User: The target is a putative DNA-binding protein from Bifidobacterium gallicum: MIETHANPLAGSALACDCIVTMLNQRHIVHEIIAHAPVTTARAAQSLALPYPEAQAVNLFLKDGAKAHYFLVVAHAGTHVDLKCLRTALHSARLSFAKPQELQEVLGLEPGAVTPLGTLADTDHRTDVVIDQSFQHRLIGVHPCTNAATLYLCTDDLVHVLAEHGVHTIFLDMSSKPCT

The starting design is a 94-residue minibinder: MSKEEKYTPTNEQIEELLEEFDVEDNPKAKKGLESMFKVIKITKKQMENFKELLQKIKEEKAAKGEKITRLEFFEAAHYFVKAVIRAEEEEKKQ

A model of the two together, with the target as the first chain:
């Protein structure tokens, strides 16, 4: 078992406090549920969290032709097809970004991937892609730590991301298979 | 006229709402409730309006033999807070 180390800027508690302060200032209703640290979205599913309909998986993907990334947010249990995503996004071949790229671009550890990490992406190299079925509904995301889940309305999340220059895209990820 | 008193609902008041409206309980979500309402201060009238919203939802769910879910309670709180903030912004334009 690997323990996280506290540090002044990348410490999960500090980043979480900044997020909460921002949400409070905007009067954005939210809930934070602390839980055992998890390294995968599947481990998070086993925690019996209060909003199963809002559980998400987060994939950090790279475009093979350029230094550009997509952070894909799908409902837990969705099998995300990278070929379908490539077509819908009009991108080059998509692959999973390496853990080093996740750390360098978003400042995140594996298992704590979250669209909120794009607030640290000062070069704006990442677009956020959200399953259309989350629109106008609750979404659960890590507040930059794998020991908690933050719940808020997806529309508020998208608004916050847009205020910080982050491009978001809604796609239908639940429809027919792409071959 | 007299000033309207505003307050932040206490954890006990929120738990009373969950019990009064028979909302599905989830023990792991208790700490989440504490943060949900810290974003706002409200009047007694605004709390009455929130209870009226919850009562309408309860009646709709009861017609289907169901309880208000935790998710539906969160969604009601979300819309309520947005309505309070909108009303405050309109008052400031006066």
């Amino acid at each position: 078992m690997i323990e996280t180390h506290a540090n002044p800027l990348a410490g999960s508690a500090l980043a979480c406090d900044c997020i909460v302060t921002m949400l409070n200032q905007r009067h954005i209703v939210h809930e934070i549920i602390a839980h055992a640290p998890v390294t995968t979205a599947r481990a998070a599913q086993s925690l019996a969290l209060p909003y199963p309909e809002a559980q998400a998986v987060n994939l950090f993907l790279k475009d093979g032709a350029k230094a550009h990334y997509f952070l894909v947010v799908a409902h837990a249990g969705t099998h995300v097809d990278l070929k379908c995503l490539r077509t819908a996004l009009h991108s080059a071949r998509l692959s999973f970004a390496k853990p080093q790229e996740l750390q360098e671009v978003l400042g995140l550890e594996p298992g704590a991937v979250t669209p909120l990490g794009t607030l640290a992406d000062t070069d704006h190299r990442t677009d956020v892609v959200i399953d259309q079925s989350f629109q106008h509904r609750l979404i659960g995301v890590h507040p930059c730590t794998n020991a908690a889940t933050l719940y808020l309305c997806t529309d508020d999340l998208v608004h916050v991301l847009a205020e910080h220059g982050v491009h978001t895209i809604f796609l239908d990820m639940s429809s027919k298979p792409c071959t | 006229m007299s000033k309207e008193e505003k307050y932040t609902p206490t954890n006990e008041q929120i738990e009373e709402l969950l019990e009064e409206f028979d909302v599905e309980d989830n023990p792991k979500a208790k700490k989440g409730l504490e943060s949900m309402f810290k974003v706002i201060k409200i009047t007694k009238k605004q709390m009455e309006n929130f209870k009226e919203l919850l009562q309408k939802i309860k009646e709709e769910k009861a017609a289907k033999g169901e309880k208000i879910t935790r998710l539906e309670f969160f969604e009601a709180a979300h819309y309520f807070v947005k309505a309070v903030i909108r009303a405050e912004e309109e008052e400031k334009k006066q």

Where do they meet?

Reply: The site spans the target's strand around His30 and Glu31, nearby loops carrying His27, Val29 and Tyr51, and a largely nonpolar patch including Leu138, Tyr151 and Leu152. The binder's third helix puts Phe74 in the middle, while its Arg70 and Lys82 form salt bridges with target Glu31 and Asp156. All structures and outcomes here are computed, and none has been checked by experiment.

User: In the binder, what do Leu33 to Phe, Ser35 to Gln and Phe74 to Leu do?

Reply: Predicted affinity is much lower. Leu74 still reaches target Tyr51 and Leu138 but loses the ring's contacts with target Val29, His30, Glu31, Tyr151 and Leu152. The two strand positions make at most glancing contact before or after, so the lost ring is the likeliest cause.

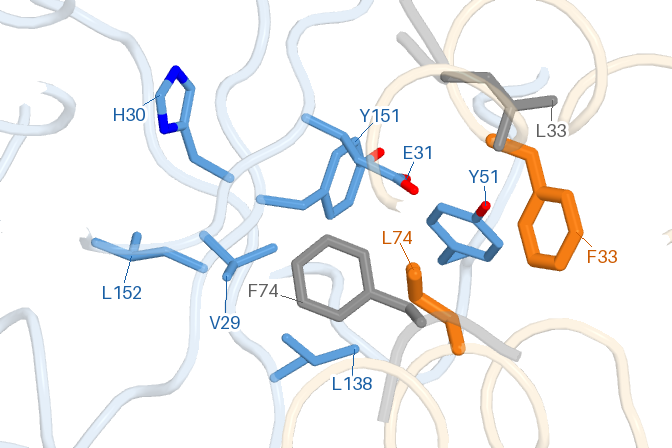
Phe74 to Leu and Leu33 to Phe near target Glu31, Tyr51 and Leu138, with old side chains gray, new ones orange and target residues blue. Only one of the repeated predictions is pictured each time, with dashes for its possible hydrogen bonds; the text goes by what most predictions agree on, which may be fewer bonds.

User: What about Asn26 to Ser, Arg70 to Tyr and His78 to Met?

Reply: These are expected to hurt badly. Originally, loop residue Asn26 touches target Pro50, Arg70 pairs with target Glu31, and helix residue His78 meets target Cys153. Tyrosine cannot supply the salt bridge, but the mutant has no reliable placement to confirm that explanation.

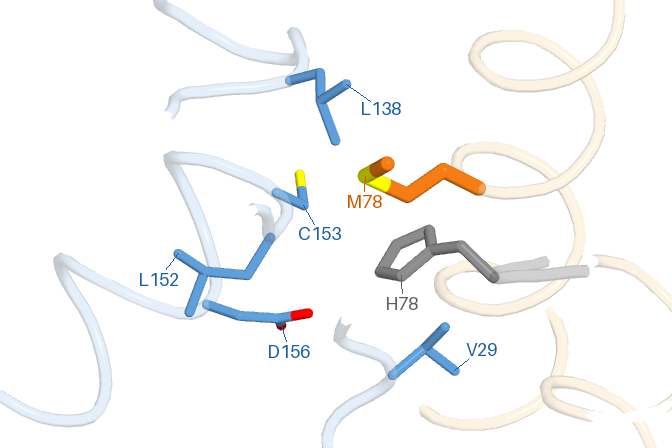
His78 to Met near target Val29, Cys153 and Asp156.

User: And Gly32 to Arg with Ser35 to Val?

Reply: The modelled interaction gets far weaker. In the starting strand, Gly32 has no stable contact and Ser35 only grazes target His30 and Glu31. The mutant's position is uncertain, so contacts cannot explain the drop.

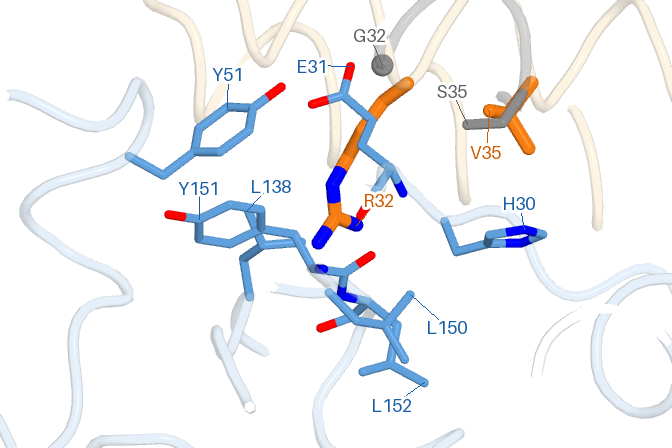
Gly32 to Arg and Ser35 to Val, overlaid on the earlier pose, near target His30, Glu31 and Tyr51.

User: How do Met36 to Phe, Val81 to Met and Lys82 to His fare?

Reply: Predicted affinity falls sharply. Strand residue Met36 and helix residue Val81 originally rest against target Val29, and Lys82 pairs with target Asp156. Crowding or lost charge could matter, but no dependable arrangement emerges.

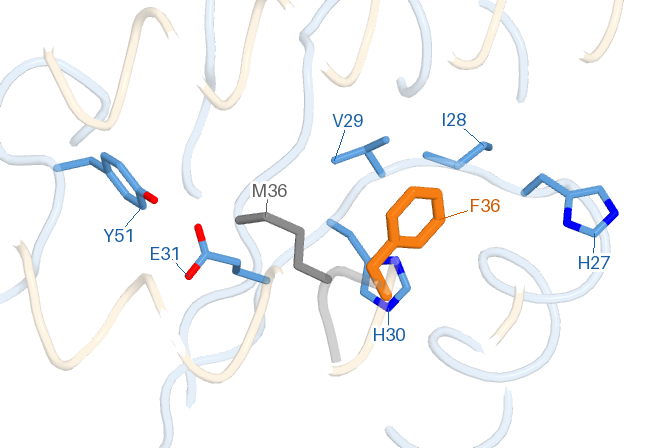
Met36 to Phe near target Val29 and His30.

User: What happens with Lys31 to Val, Leu33 to Ile and Val81 to Gln?

Reply: This is expected to hurt greatly. The binder's positions 31 and 33 start with little or no contact, whereas Val81 covers target Val29. Polar glutamine may suit that spot poorly, though this mutant cannot be placed reliably either.

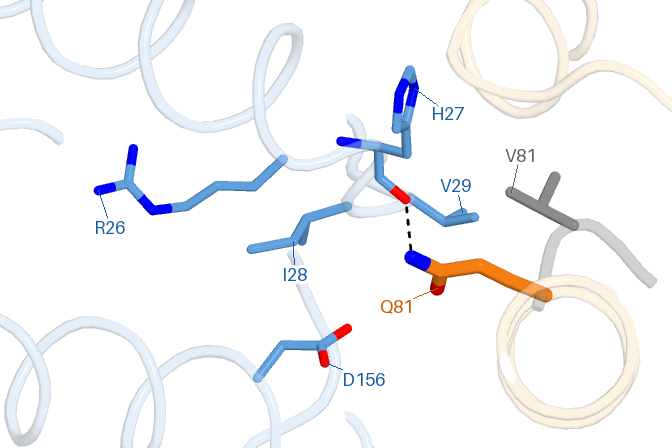
Val81 to Gln near target His27, Val29 and Asp156.

User: And Phe74 to Leu with Ile85 to His?

Reply: The modelled interaction is much weaker. Helix position 85 keeps its contact with target His27, while Leu74 again reaches only target Tyr51 and Leu138. Both mutants with this leucine suggest it is too small for the patch, although neither isolates it.

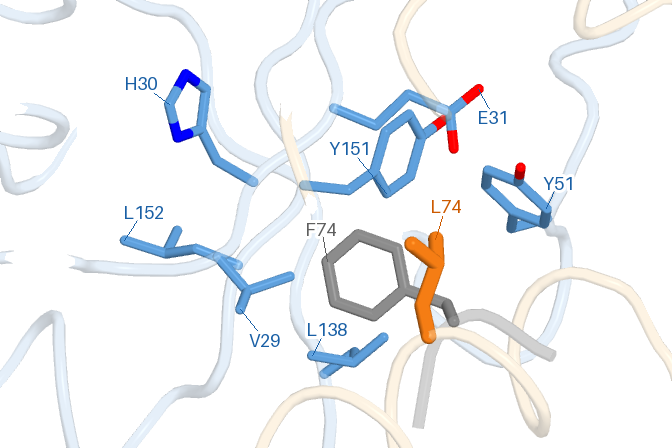
Phe74 to Leu among target Val29, Tyr51, Leu138 and Tyr151.

User: What do Lys38 to Phe and Leu71 to Gln do?

Reply: Predicted affinity is higher, making this the best design so far, and both replacements carry forward. Loop position 38 has no stable contact either way. On the helix, Gln71 keeps target Tyr51 and Leu138 but leaves target Glu53. Binder Glu75 now meets target Leu138, and binder Tyr79 hydrogen-bonds to the backbone of target His136. The helix may settle better, but neither replacement can be credited alone.

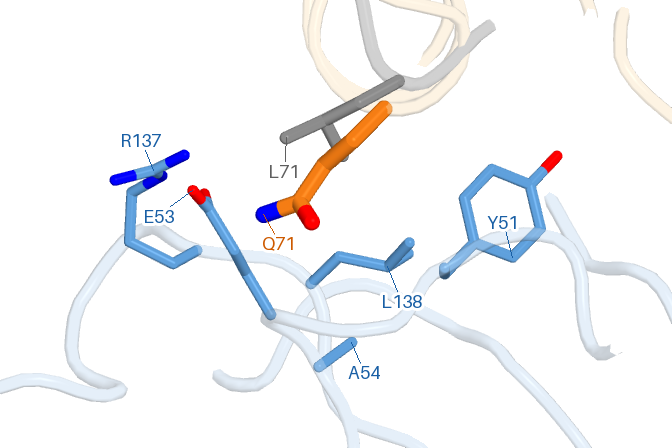
Leu71 to Gln near target Tyr51, Glu53 and Leu138.

User: From there, what about Asn26 to His, Ala29 to Gly and Val39 to Pro?

Reply: These loop replacements are expected to help, and all three join the best design so far. His26 gains a light touch on target Pro50, which position 29 gives up. Pro39, like valine, lies against target His27, Ile28 and Val29 and keeps a backbone hydrogen bond to that histidine. Proline might steady the loop, but the contacts reveal no clear cause.

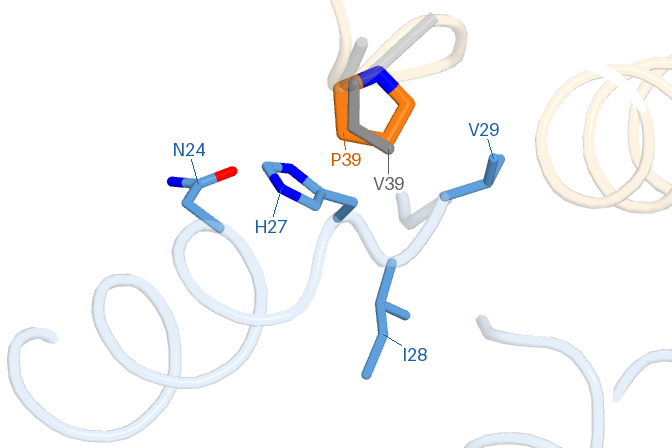
Val39 to Pro beside target His27, Ile28 and Val29.

User: How about Asp25 to Glu, Met36 to Thr and Val84 to Leu?

Reply: Predicted affinity is about the same, so they are not kept. Loop position 25 and helix position 84 remain without steady contacts. Thr36 preserves methionine's packing and backbone hydrogen bond with target His30, and lost packing elsewhere, on target Tyr51 and His27, has no evident cost.

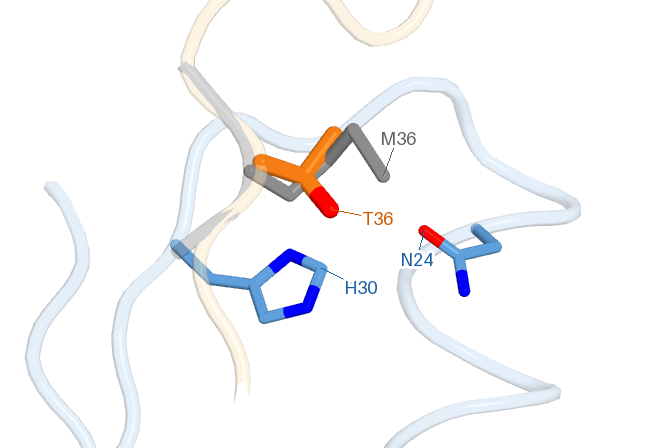
Met36 to Thr near target Asn24 and His30.

User: And Glu34 to Val, Phe37 to Leu and His78 to Leu?

Reply: The modelled interaction weakens greatly. Val34 retains the strand's backbone bond to target Ile32, while loop residue Leu37 loses faint contacts with target Glu31 and Tyr51. Leu78 still covers target Val29 and Cys153 but cannot make histidine's hydrogen bond to target Asp156. Binder Glu75 also loses its salt bridge to target Arg137 and its bond to the backbone of target Leu138, so polar losses may be responsible.

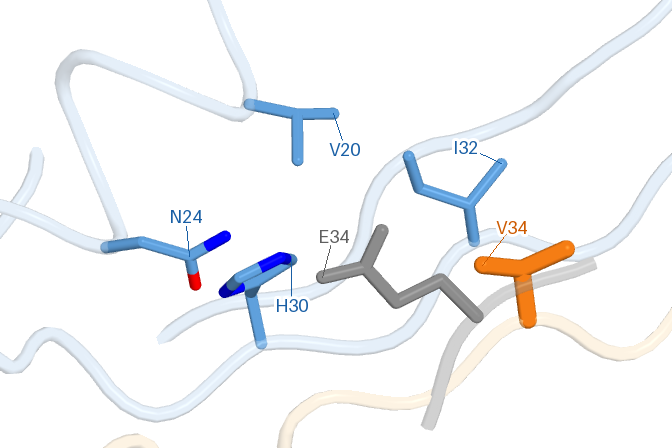
Glu34 to Val near target His30 and Ile32.

User: What comes of His26 to Tyr, Glu34 to Trp and Arg70 to Leu?

Reply: Predicted affinity is lower. Tyr26 leaves target Pro50, and Trp34 trades the backbone bond with target Ile32 for a hydrogen bond to target Tyr51. Leu70 still touches that tyrosine but loses arginine's hydrogen bond to it and the salt bridge to target Glu31. Lost strand pairing and lost charge are both plausible causes.

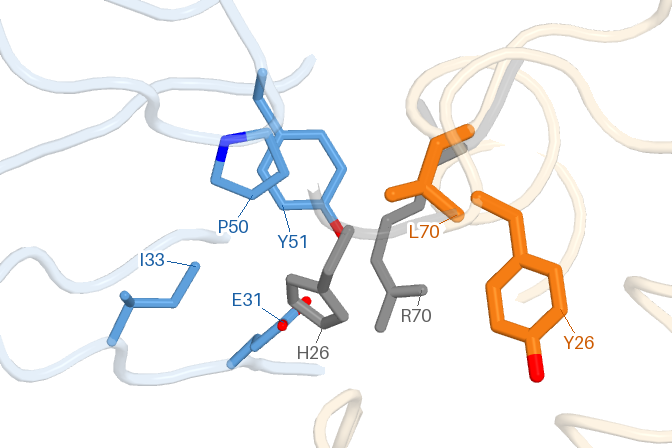
Arg70 to Leu and His26 to Tyr near target Glu31, Pro50 and Tyr51.

User: What about Lys30 to Leu, Gln71 to Tyr and Phe74 to Trp?

Reply: Together they are expected to hurt. Loop residue Leu30 gains target Leu49, and Tyr71 adds target Glu53 and a hydrogen bond to target Arg137. However, Trp74 contacts only target Leu138 and Cys153, and binder Glu75 loses its polar links. The larger ring probably fits the central patch less well.

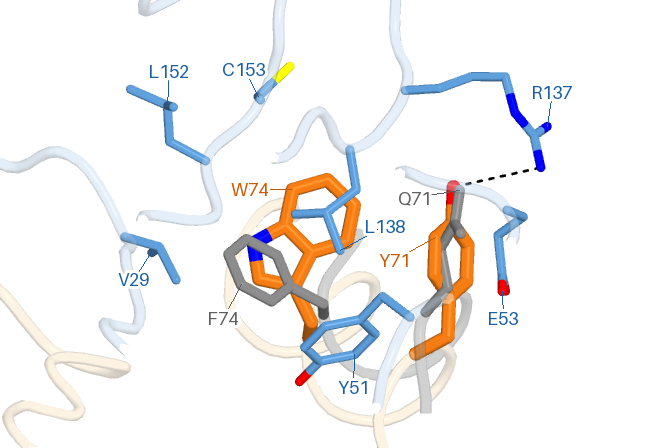
Phe74 to Trp and Gln71 to Tyr near target Tyr51, Arg137, Leu138 and Cys153.

User: And Leu33 to Met with Tyr79 to Leu?

Reply: The modelled interaction is essentially unchanged, and neither is kept. Met33 sits more firmly against target Ile32 and Ile33, while Leu79, lacking a hydroxyl, loses the helix's bond to target His136. Gain and loss may cancel.

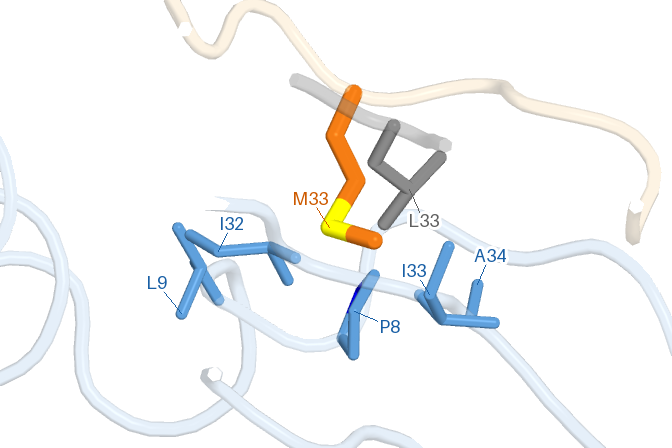
Leu33 to Met beside target Ile32, Ile33 and Ala34.

User: How do Lys30 to Arg, Phe37 to Leu and Phe74 to Tyr fare?

Reply: Predicted affinity is far lower. Arg30 and Leu37 shed light contacts. Tyr74 gains hydrogen bonds to the target backbone but stops packing against target Tyr51, Tyr151 and Leu152, and binder Arg70 loses its hydrogen bond to target Tyr51. Accommodating the hydroxyl may displace the ring, though Leu37 could also contribute.

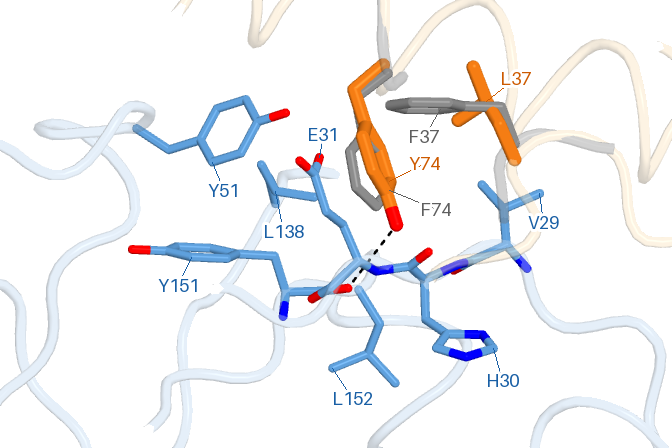
Phe74 to Tyr and Phe37 to Leu near target Val29, His30, Tyr51 and Tyr151.

User: What do Met36 to Ala and Arg70 to Lys do?

Reply: They are expected to make little difference and are not carried forward. Ala36 loses packing against target His30 but keeps the backbone bond. Lys70 gives up the hydrogen bond to target Tyr51 yet still pairs with target Glu31, suggesting that charge matters more here.

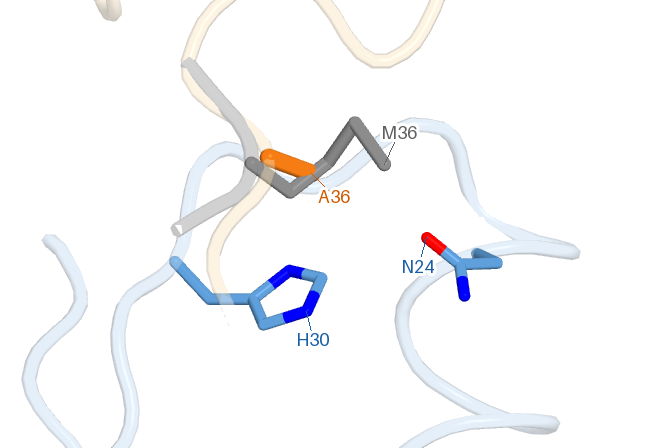
Met36 to Ala near target Asn24 and His30.

User: And Glu34 to Arg with Ala77 to Tyr?

Reply: The modelled interaction gets weaker. Helix residue Tyr77 makes fuller contact with target Val29, but Arg34 loses the backbone bond to target Ile32, and binder Pro39 leaves target Ile28. Either replacement might disturb the strand pairing.

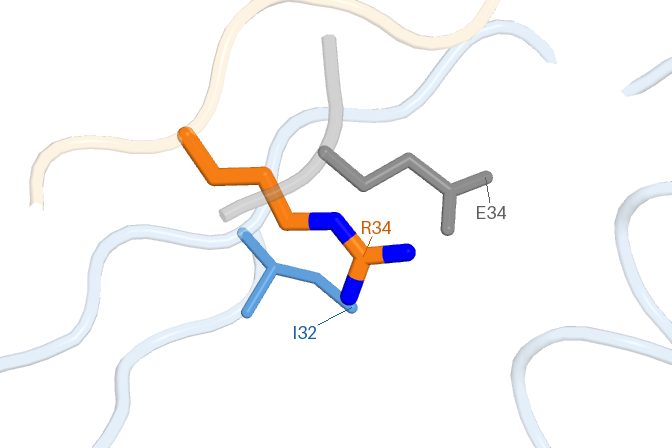
Glu34 to Arg near target Ile32, with the old binder overlaid on the new pose.

User: Which design is best overall?

Reply: It combines Asn26 to His, Ala29 to Gly, Lys38 to Phe, Val39 to Pro and Leu71 to Gln: MSKEEKYTPTNEQIEELLEEFDVEDHPKGKKGLESMFFPIKITKKQMENFKELLQKIKEEKAAKGEKITRQEFFEAAHYFVKAVIRAEEEEKKQ

Its predicted affinity is far higher than the starting design's, and its interface is modelled with confidence.

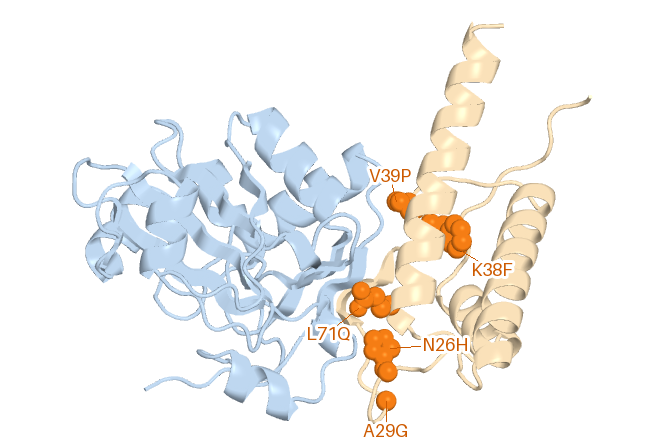
The final complex, with the target pale blue, the binder pale orange and side chains that differ from the start as orange spheres.

User: What does this target want from a binder?

Reply: The predictions favor phenylalanine at binder position 74, spanning target Val29, Tyr51, Leu138, Tyr151 and Leu152. Around it they favor polar partners: arginine or lysine at 70 for target Glu31, Glu75 for target Arg137, and His78 and Lys82 for target Asp156. Nonpolar Val81 and Ile85 cover target Val29 and His27, while Gln71 and Pro39 each belong to a favorable combination.

They also favor backbone pairing of binder positions 34 and 36 with target Ile32 and His30, with position 36 tolerating methionine, threonine or alanine. Since the replacements come in groups, individual effects are inferred, but the predictions argue against leucine, tryptophan or tyrosine at 74, removing the surrounding polar links, and trading strand pairing for extra side-chain contact.